Nanobody design against bacterial holo-[acyl-carrier-protein] synthase

Target sequence: MLDIEIKGTGIDIIEVSRVNRLIDKYGDDFISKVFTENEWRYCSSKSNPSIHLSLRIAAKEAVAKALGWQKHSIPWKDIEYNVDDEVPKVILNGRLKALAVERGIHKIIVSGTHSKEYAVCNAIAVSK

Starting nanobody, numbered sequentially: QVQLQESGGGLVQAGGSLRLSCAASGNTDRIYVMGWYRQAPGKEREFVAGIRFGDTYYADSVKGRFTISRDNAKNTVYLQMNSLKPEDTAVYYCAAGDFWDFPDYWGQGTQVTVSS

Predicted complex (target, then binder):
């Protein structure tokens, strides 16, 4: 039996149309600032990349909330939503990884879903 | 869909105060973040202050001197700027949208000039 303590939770929902507007307005500047190369490669392979990009934004927001990030700007690329395995995983780097270590957070569990119009993700930060 | 109109800029001596206003009009129901950026000549636009769900955020260079507030009934944000320094001289832009680094809407900007 694992001895698990919940250290924080987060949830976020995003309209896909707002992400489309950001892509239209900022283009590659938005993409390269927010998404890792792995995330972009995965999302751009899909028939509607914006839906999958929106899910990554919701995931990054949910994870930041679960970690207790307090600044106005999230270091977006410090959080990677990875789907190489059977379940989605979060990979942390940089300042958000340091915050997780400081708070004794061992794992972040995420679950996300989408429709054509919305993407939503929750995150649960857990200790060992 | 959303227009932002700044007002309140001007010329002021160092140590003085100014109050900027930004009125939002149009379809404002889904604006979660409003705030202020500034751009001095030859420099990149930088974050000054913002408000999201009642939480306020400030750049280190203005913390303790500037106060952001929001009147939800008027869809207006205010930036009270006290103890102004020549380094605060810039065009101040109102911005609105979600809480990301990429605001959906920008105002036209208002000049603030702080003389020594």

All structures and binding outcomes described here are computed predictions; none has been measured.

1. What happens when the nanobody has lysine in place of Arg30, glycine in place of Tyr57, tyrosine in place of Phe102 and lysine in place of Tyr105? Result: Predicted binding is weaker, so the starting nanobody remains the working design. Originally, Arg30 forms a salt bridge with target Glu15, Tyr57 rests against target His72, and Phe102 nestles among target Tyr26, Asp29, Phe30 and Lys33. Tyr105 only grazes the target. The variant cannot be placed reliably, and no single mutation can be blamed.

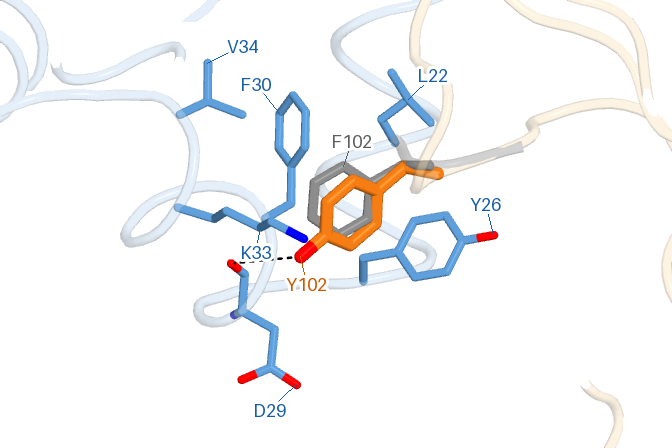
Tyrosine (new side chain, orange) in place of Phe102 (old, gray), with target residues (blue) including Tyr26, Phe30 and Lys33. Here and below, any dashes link polar atoms that lie close in one sampled model; the description keeps to bonds found in a majority of the models.

2. How does CDR3 respond to tyrosine in place of Asp98 and proline in place of Asp104? Result: The pair is predicted to be damaging and is dropped. Both aspartates form salt bridges with target Arg18, and Asp104 makes a backbone hydrogen bond with target Lys25. The new arrangement is uncertain, but removing negative charge beside this basic helix is a plausible cost.

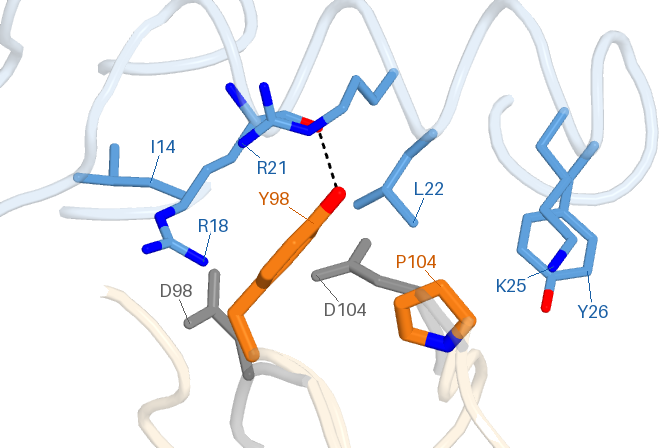
Tyrosine in place of Asp98 and proline in place of Asp104, with target Arg18, Arg21 and Lys25.

3. What follows from tryptophan in place of Tyr57 in CDR2 and arginine in place of Asp101 in CDR3? Result: This variant is predicted to bind worse and is set aside. Tyr57 normally touches target His72, while Asp101 pairs with target Lys33 and hydrogen-bonds to target Ser73. Arginine could turn attraction to the lysine into repulsion, although no dependable structure confirms this and the bulkier tryptophan may contribute.

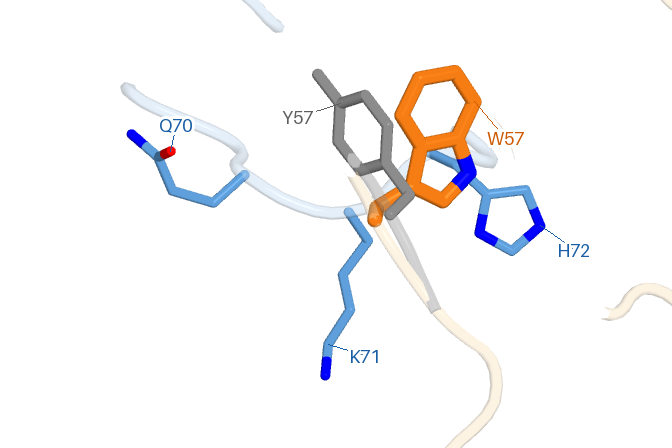
Tryptophan in place of Tyr57, overlaid on the earlier pose, with target Gln70, Lys71 and His72.

4. What does tyrosine in place of Phe99 do in CDR3? Result: Predicted binding is essentially unchanged, and the working design keeps phenylalanine. The old ring contacts target Glu61 and Trp76; the new one also reaches target Ile14, Arg18, Leu22 and Ile57. Meanwhile, target Ser73 gains contact with binder Trp100 but loses its hydrogen bond to binder Asp101. The site seems to accommodate a hydroxyl, but broader contact brings no evident gain.

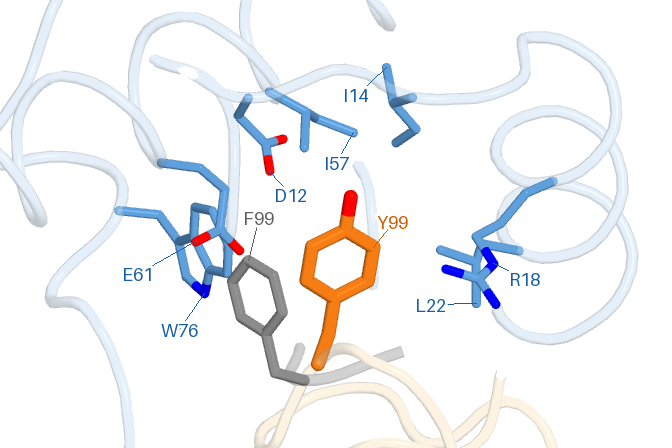
Tyrosine in place of Phe99, with target Ile14, Leu22, Ile57, Glu61 and Trp76.

5. How does the nanobody fare with proline in place of Arg30, serine in place of Gly97, glycine in place of Trp100 and asparagine in place of Asp104? Result: Predicted binding is reduced, and none is kept. Gly97 and Trp100 have little target contact to lose, whereas Arg30 and Asp104 pair with target Glu15 and Arg18, respectively. Lost charges or altered loop shape could be responsible, but the variant's position is too uncertain to tell.

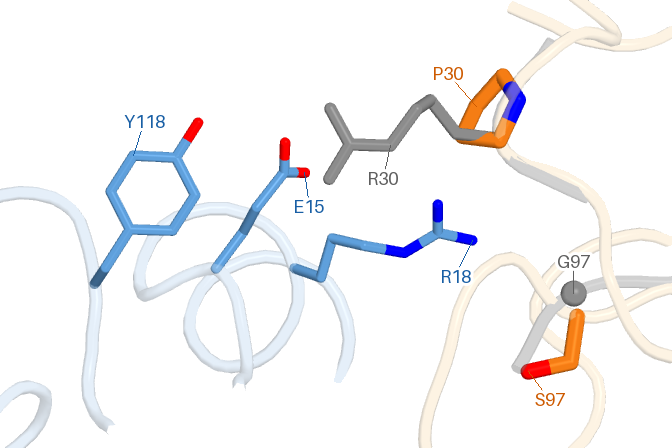
Proline in place of Arg30 and serine in place of Gly97, overlaid on the earlier pose, with target Glu15 and Arg18.

6. What is the effect of leucine in place of Phe102 in CDR3? Result: The mutation is predicted to be damaging, so phenylalanine stays. Its ring lies against target Tyr26, Asp29, Phe30 and Lys33, and with leucine no convincing complex emerges. Since leucine is also hydrophobic, this isolated mutation suggests that the patch favors a broad aromatic surface.

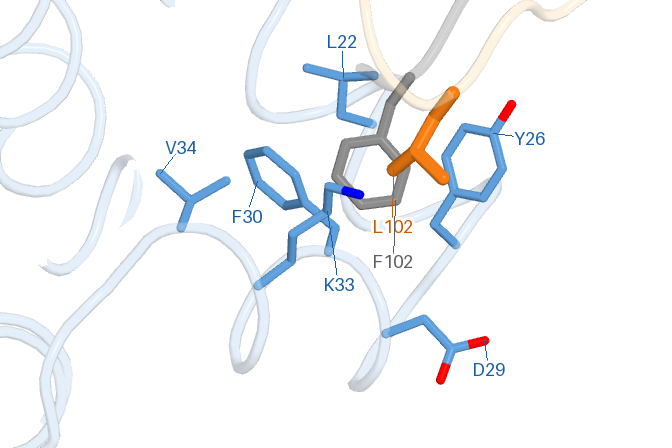
Leucine in place of Phe102, with target Tyr26, Phe30 and Lys33.

7. What comes of phenylalanine in place of Trp100 in CDR3? Result: The modelled interface improves, and this becomes the working design. Tryptophan has no consistent partner, whereas phenylalanine settles against target His72, perhaps because the smaller ring fits more easily beside that loop. Binder Tyr57 also gains contact with target Gln70, and binder Phe102 with target Leu22. The gain comes despite binder Lys63 approaching the similarly charged target Lys71.

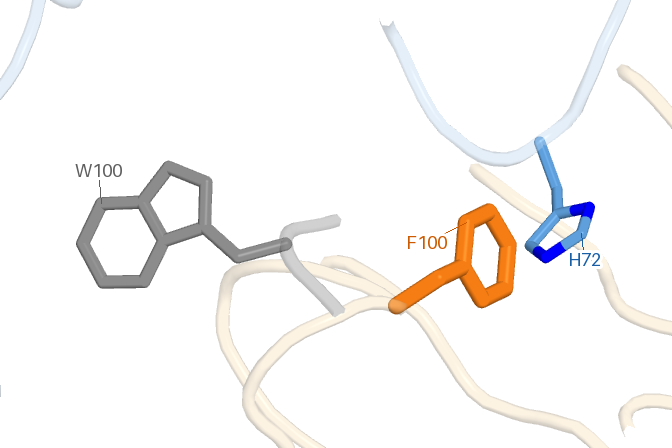
Phenylalanine in place of Trp100, with target His72 and the old binder overlaid on the new pose.

8. What if CDR3 has isoleucine in place of Phe99 and leucine in place of Phe102? Result: The modelled interface deteriorates, and both rings are retained. Phe99 sits against target Ile14, Leu22, Ile57 and Trp76, but isoleucine finds no lasting contact. Leu102 keeps target Tyr26, Phe30 and Lys33 while losing Leu22 and Val34. New backbone hydrogen bonds with target Tyr26 and Arg18 apparently cannot offset the poorer hydrophobic packing.

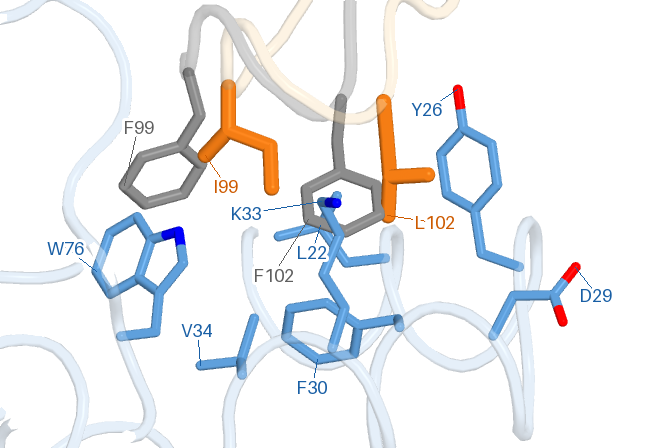
Isoleucine in place of Phe99 and leucine in place of Phe102, with target Leu22, Tyr26, Phe30 and Trp76.

9. How do tyrosine in place of Arg30, threonine in place of Phe99, serine in place of Pro103 and asparagine in place of Asp104 affect the nanobody? Result: It is predicted to bind worse, and the working design stands. Beforehand, Arg30, Pro103 and Asp104 make backbone hydrogen bonds with target Arg18, Tyr26 and Lys25, respectively. Small, polar threonine probably cannot fill Phe99's hydrophobic site, though the mutations are not separated and the new contacts are unresolved.

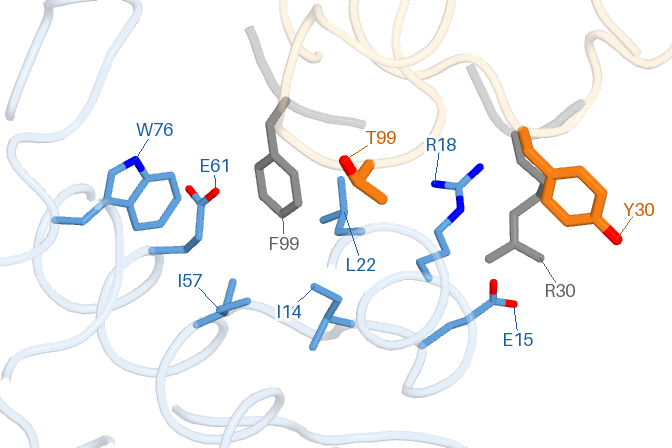
Threonine in place of Phe99 and tyrosine in place of Arg30, overlaid on the earlier pose, with target Arg18, Leu22 and Trp76.

10. What happens to the nanobody with glutamine in place of Tyr32, serine in place of Phe100, tyrosine in place of Asp101 and tyrosine in place of Pro103? Result: Predicted binding is far weaker, and the set is discarded. In the working design, Tyr32 leans on target Arg18, Phe100 meets target His72, and Pro103 shares a backbone hydrogen bond with target Tyr26. Asp101 bonds with target Lys33, Ser73 and Trp76. No trustworthy placement emerges, possibly because packing and charge pairing are disturbed together.

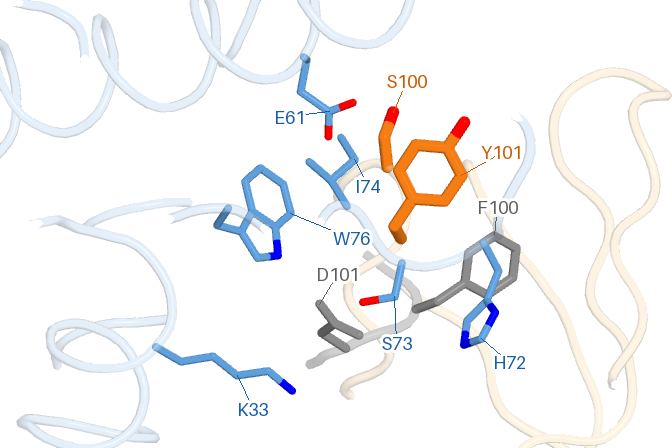
Tyrosine in place of Asp101 and serine in place of Phe100, overlaid on the earlier pose, with target Lys33, His72 and Ser73.

11. What follows from lysine in place of Arg52 in CDR2 and tryptophan in place of Phe102 in CDR3? Result: The pair is predicted to be advantageous and joins the working design. Lys52 keeps the salt bridge to target Glu61 and loses that to Asp12, but escapes the nearby positive charge of target Lys65. Trp102 covers target Leu22, Tyr26, Phe30 and Val34, giving up Lys33. Elsewhere, binder Tyr32 gains a hydrogen bond to target Glu15, and binder Phe99 trades target Trp76 for Arg18. Reduced repulsion may help, but neither mutation can be credited alone.

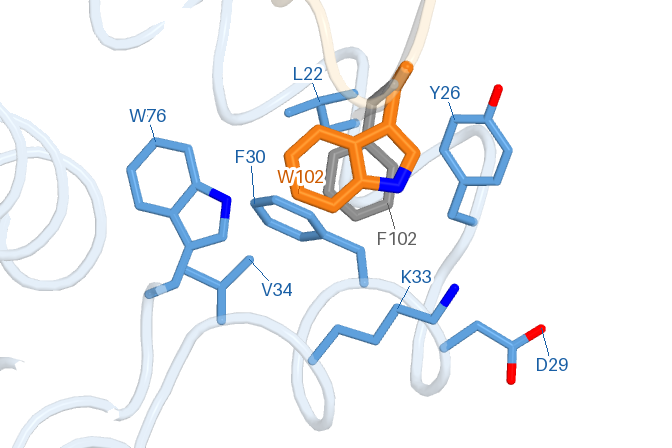
Tryptophan in place of Phe102, with target Leu22, Tyr26, Phe30 and Val34.

12. What is the effect of arginine in place of Tyr32 in CDR1 and arginine in place of Tyr57 in CDR2? Result: The modelled interface deteriorates sharply, so both tyrosines stay. Position 32 exchanges contacts with target Glu15 and Arg18 for a salt bridge to target Asp12. Arg57 keeps target Lys71 and His72, hydrogen-bonds to their backbone and reaches Gln70. Target Arg18 also loses contact with binder Phe99 and a backbone hydrogen bond with binder Asp98. Those losses may matter, but the contacts do not readily explain so large a decline.

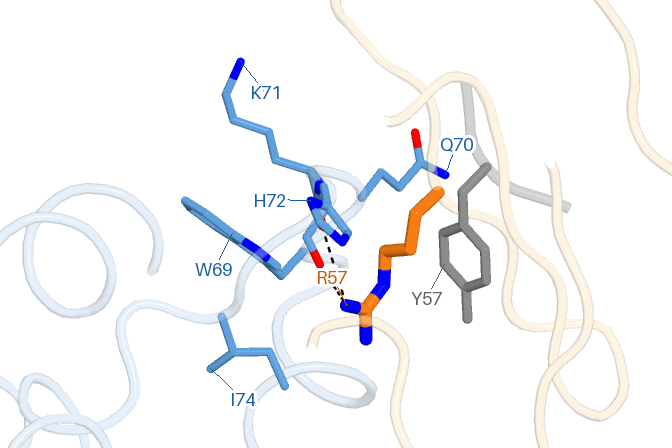
Arginine in place of Tyr57, with target Gln70, Lys71 and His72.

13. How does the nanobody respond to glutamine in place of both Arg30 and Asp101? Result: Predicted binding is reduced, and neither mutation is adopted. The nanobody sits differently. Gln30 removes a like-charge encounter with target Arg21 but only brushes that helix. Gln101 lies against target Tyr26, without aspartate's hydrogen bonds to target Ser73 and Trp76. Their loss may outweigh any relief from repulsion.

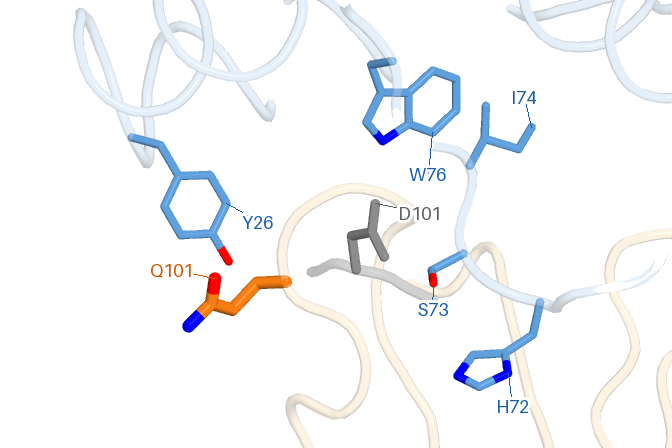
Glutamine in place of Asp101, with target Tyr26, Ser73 and Trp76.

14. What if the nanobody carries histidine in place of Tyr32, tryptophan in place of Lys52, asparagine in place of Asp98 and phenylalanine in place of Asp101? Result: It is predicted to bind much worse, leaving the working design unchanged. There, Tyr32 contacts target Glu15 and Arg18, Lys52 pairs with target Glu61, Asp98 pairs with target Arg18 and Arg21, and Asp101 bonds to target Ser73 and Trp76. Stripping these charges is a likely cause, although the variant's binding geometry remains unclear.

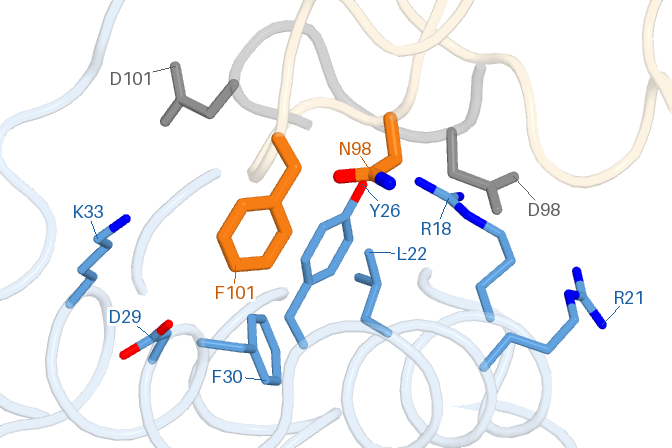
Phenylalanine in place of Asp101 and asparagine in place of Asp98, with target Arg18, Arg21 and Lys33.

15. How does the nanobody fare with histidine in place of Tyr32, glycine in place of Phe53, phenylalanine in place of Trp102 and leucine in place of Pro103? Result: Predicted binding is stronger, and all are kept. His32 gives up target Glu15 but stays against target Arg18, now hydrogen-bonding to it. Phe102 keeps tryptophan's partners and regains target Lys33. Position 53 has no stable contact before or after, and Leu103 loses proline's faint touch on target Tyr26. Binder Phe99 returns from target Arg18 to Trp76, while binder Asp98 gains target Leu22 but loses its Arg21 salt bridge. The benefit may reflect a resettled CDR3 and cannot be assigned to one mutation.

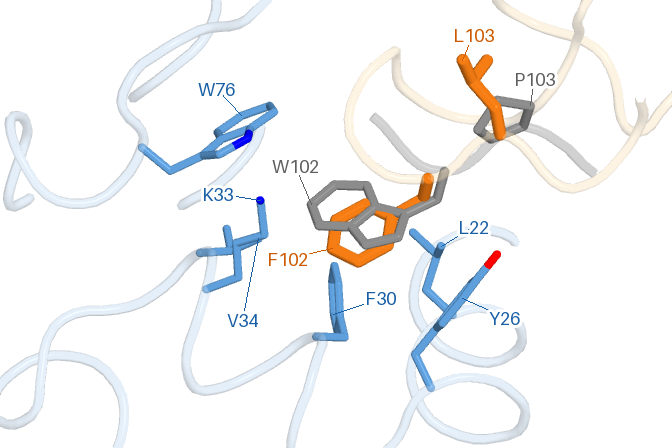
Phenylalanine in place of Trp102 and leucine in place of Pro103, with target Tyr26, Phe30 and Lys33.

The best design overall carries His32, Lys52, Gly53, Phe100 and Leu103. Its interface is confidently modelled, and it is predicted to bind far better than the starting nanobody.

Final sequence: QVQLQESGGGLVQAGGSLRLSCAASGNTDRIHVMGWYRQAPGKEREFVAGIKGGDTYYADSVKGRFTISRDNAKNTVYLQMNSLKPEDTAVYYCAAGDFFDFLDYWGQGTQVTVSS

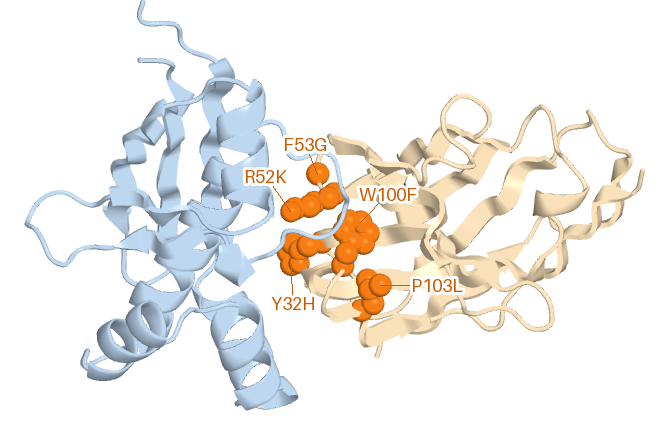
The final complex, with the target pale blue, the binder pale orange and side chains that differ from the start as orange spheres.

For this target, the predictions favor an aromatic CDR3 core. Binder Phe99 lies against target Leu22, Ile57 and Trp76, with tyrosine predicted to be tolerated. Position 102 suits phenylalanine or tryptophan against target Leu22, Tyr26, Phe30 and Val34. At position 100, phenylalanine is preferred to tryptophan, joining binder Tyr57 and framework Phe47 around target His72.

Around that core, the predictions favor complementary polar groups: binder Asp98 and His32 at target Arg18, Asp101 at target Lys33, Ser73 and Trp76, Asp104 at target Lys25 and Tyr26, and Lys52 at target Glu61. They disfavor leucine at binder position 102. On the less certain evidence of combined mutations, they also argue against shrinking Phe99, neutralizing or reversing the CDR3 aspartates, and placing arginine at both 32 and 57.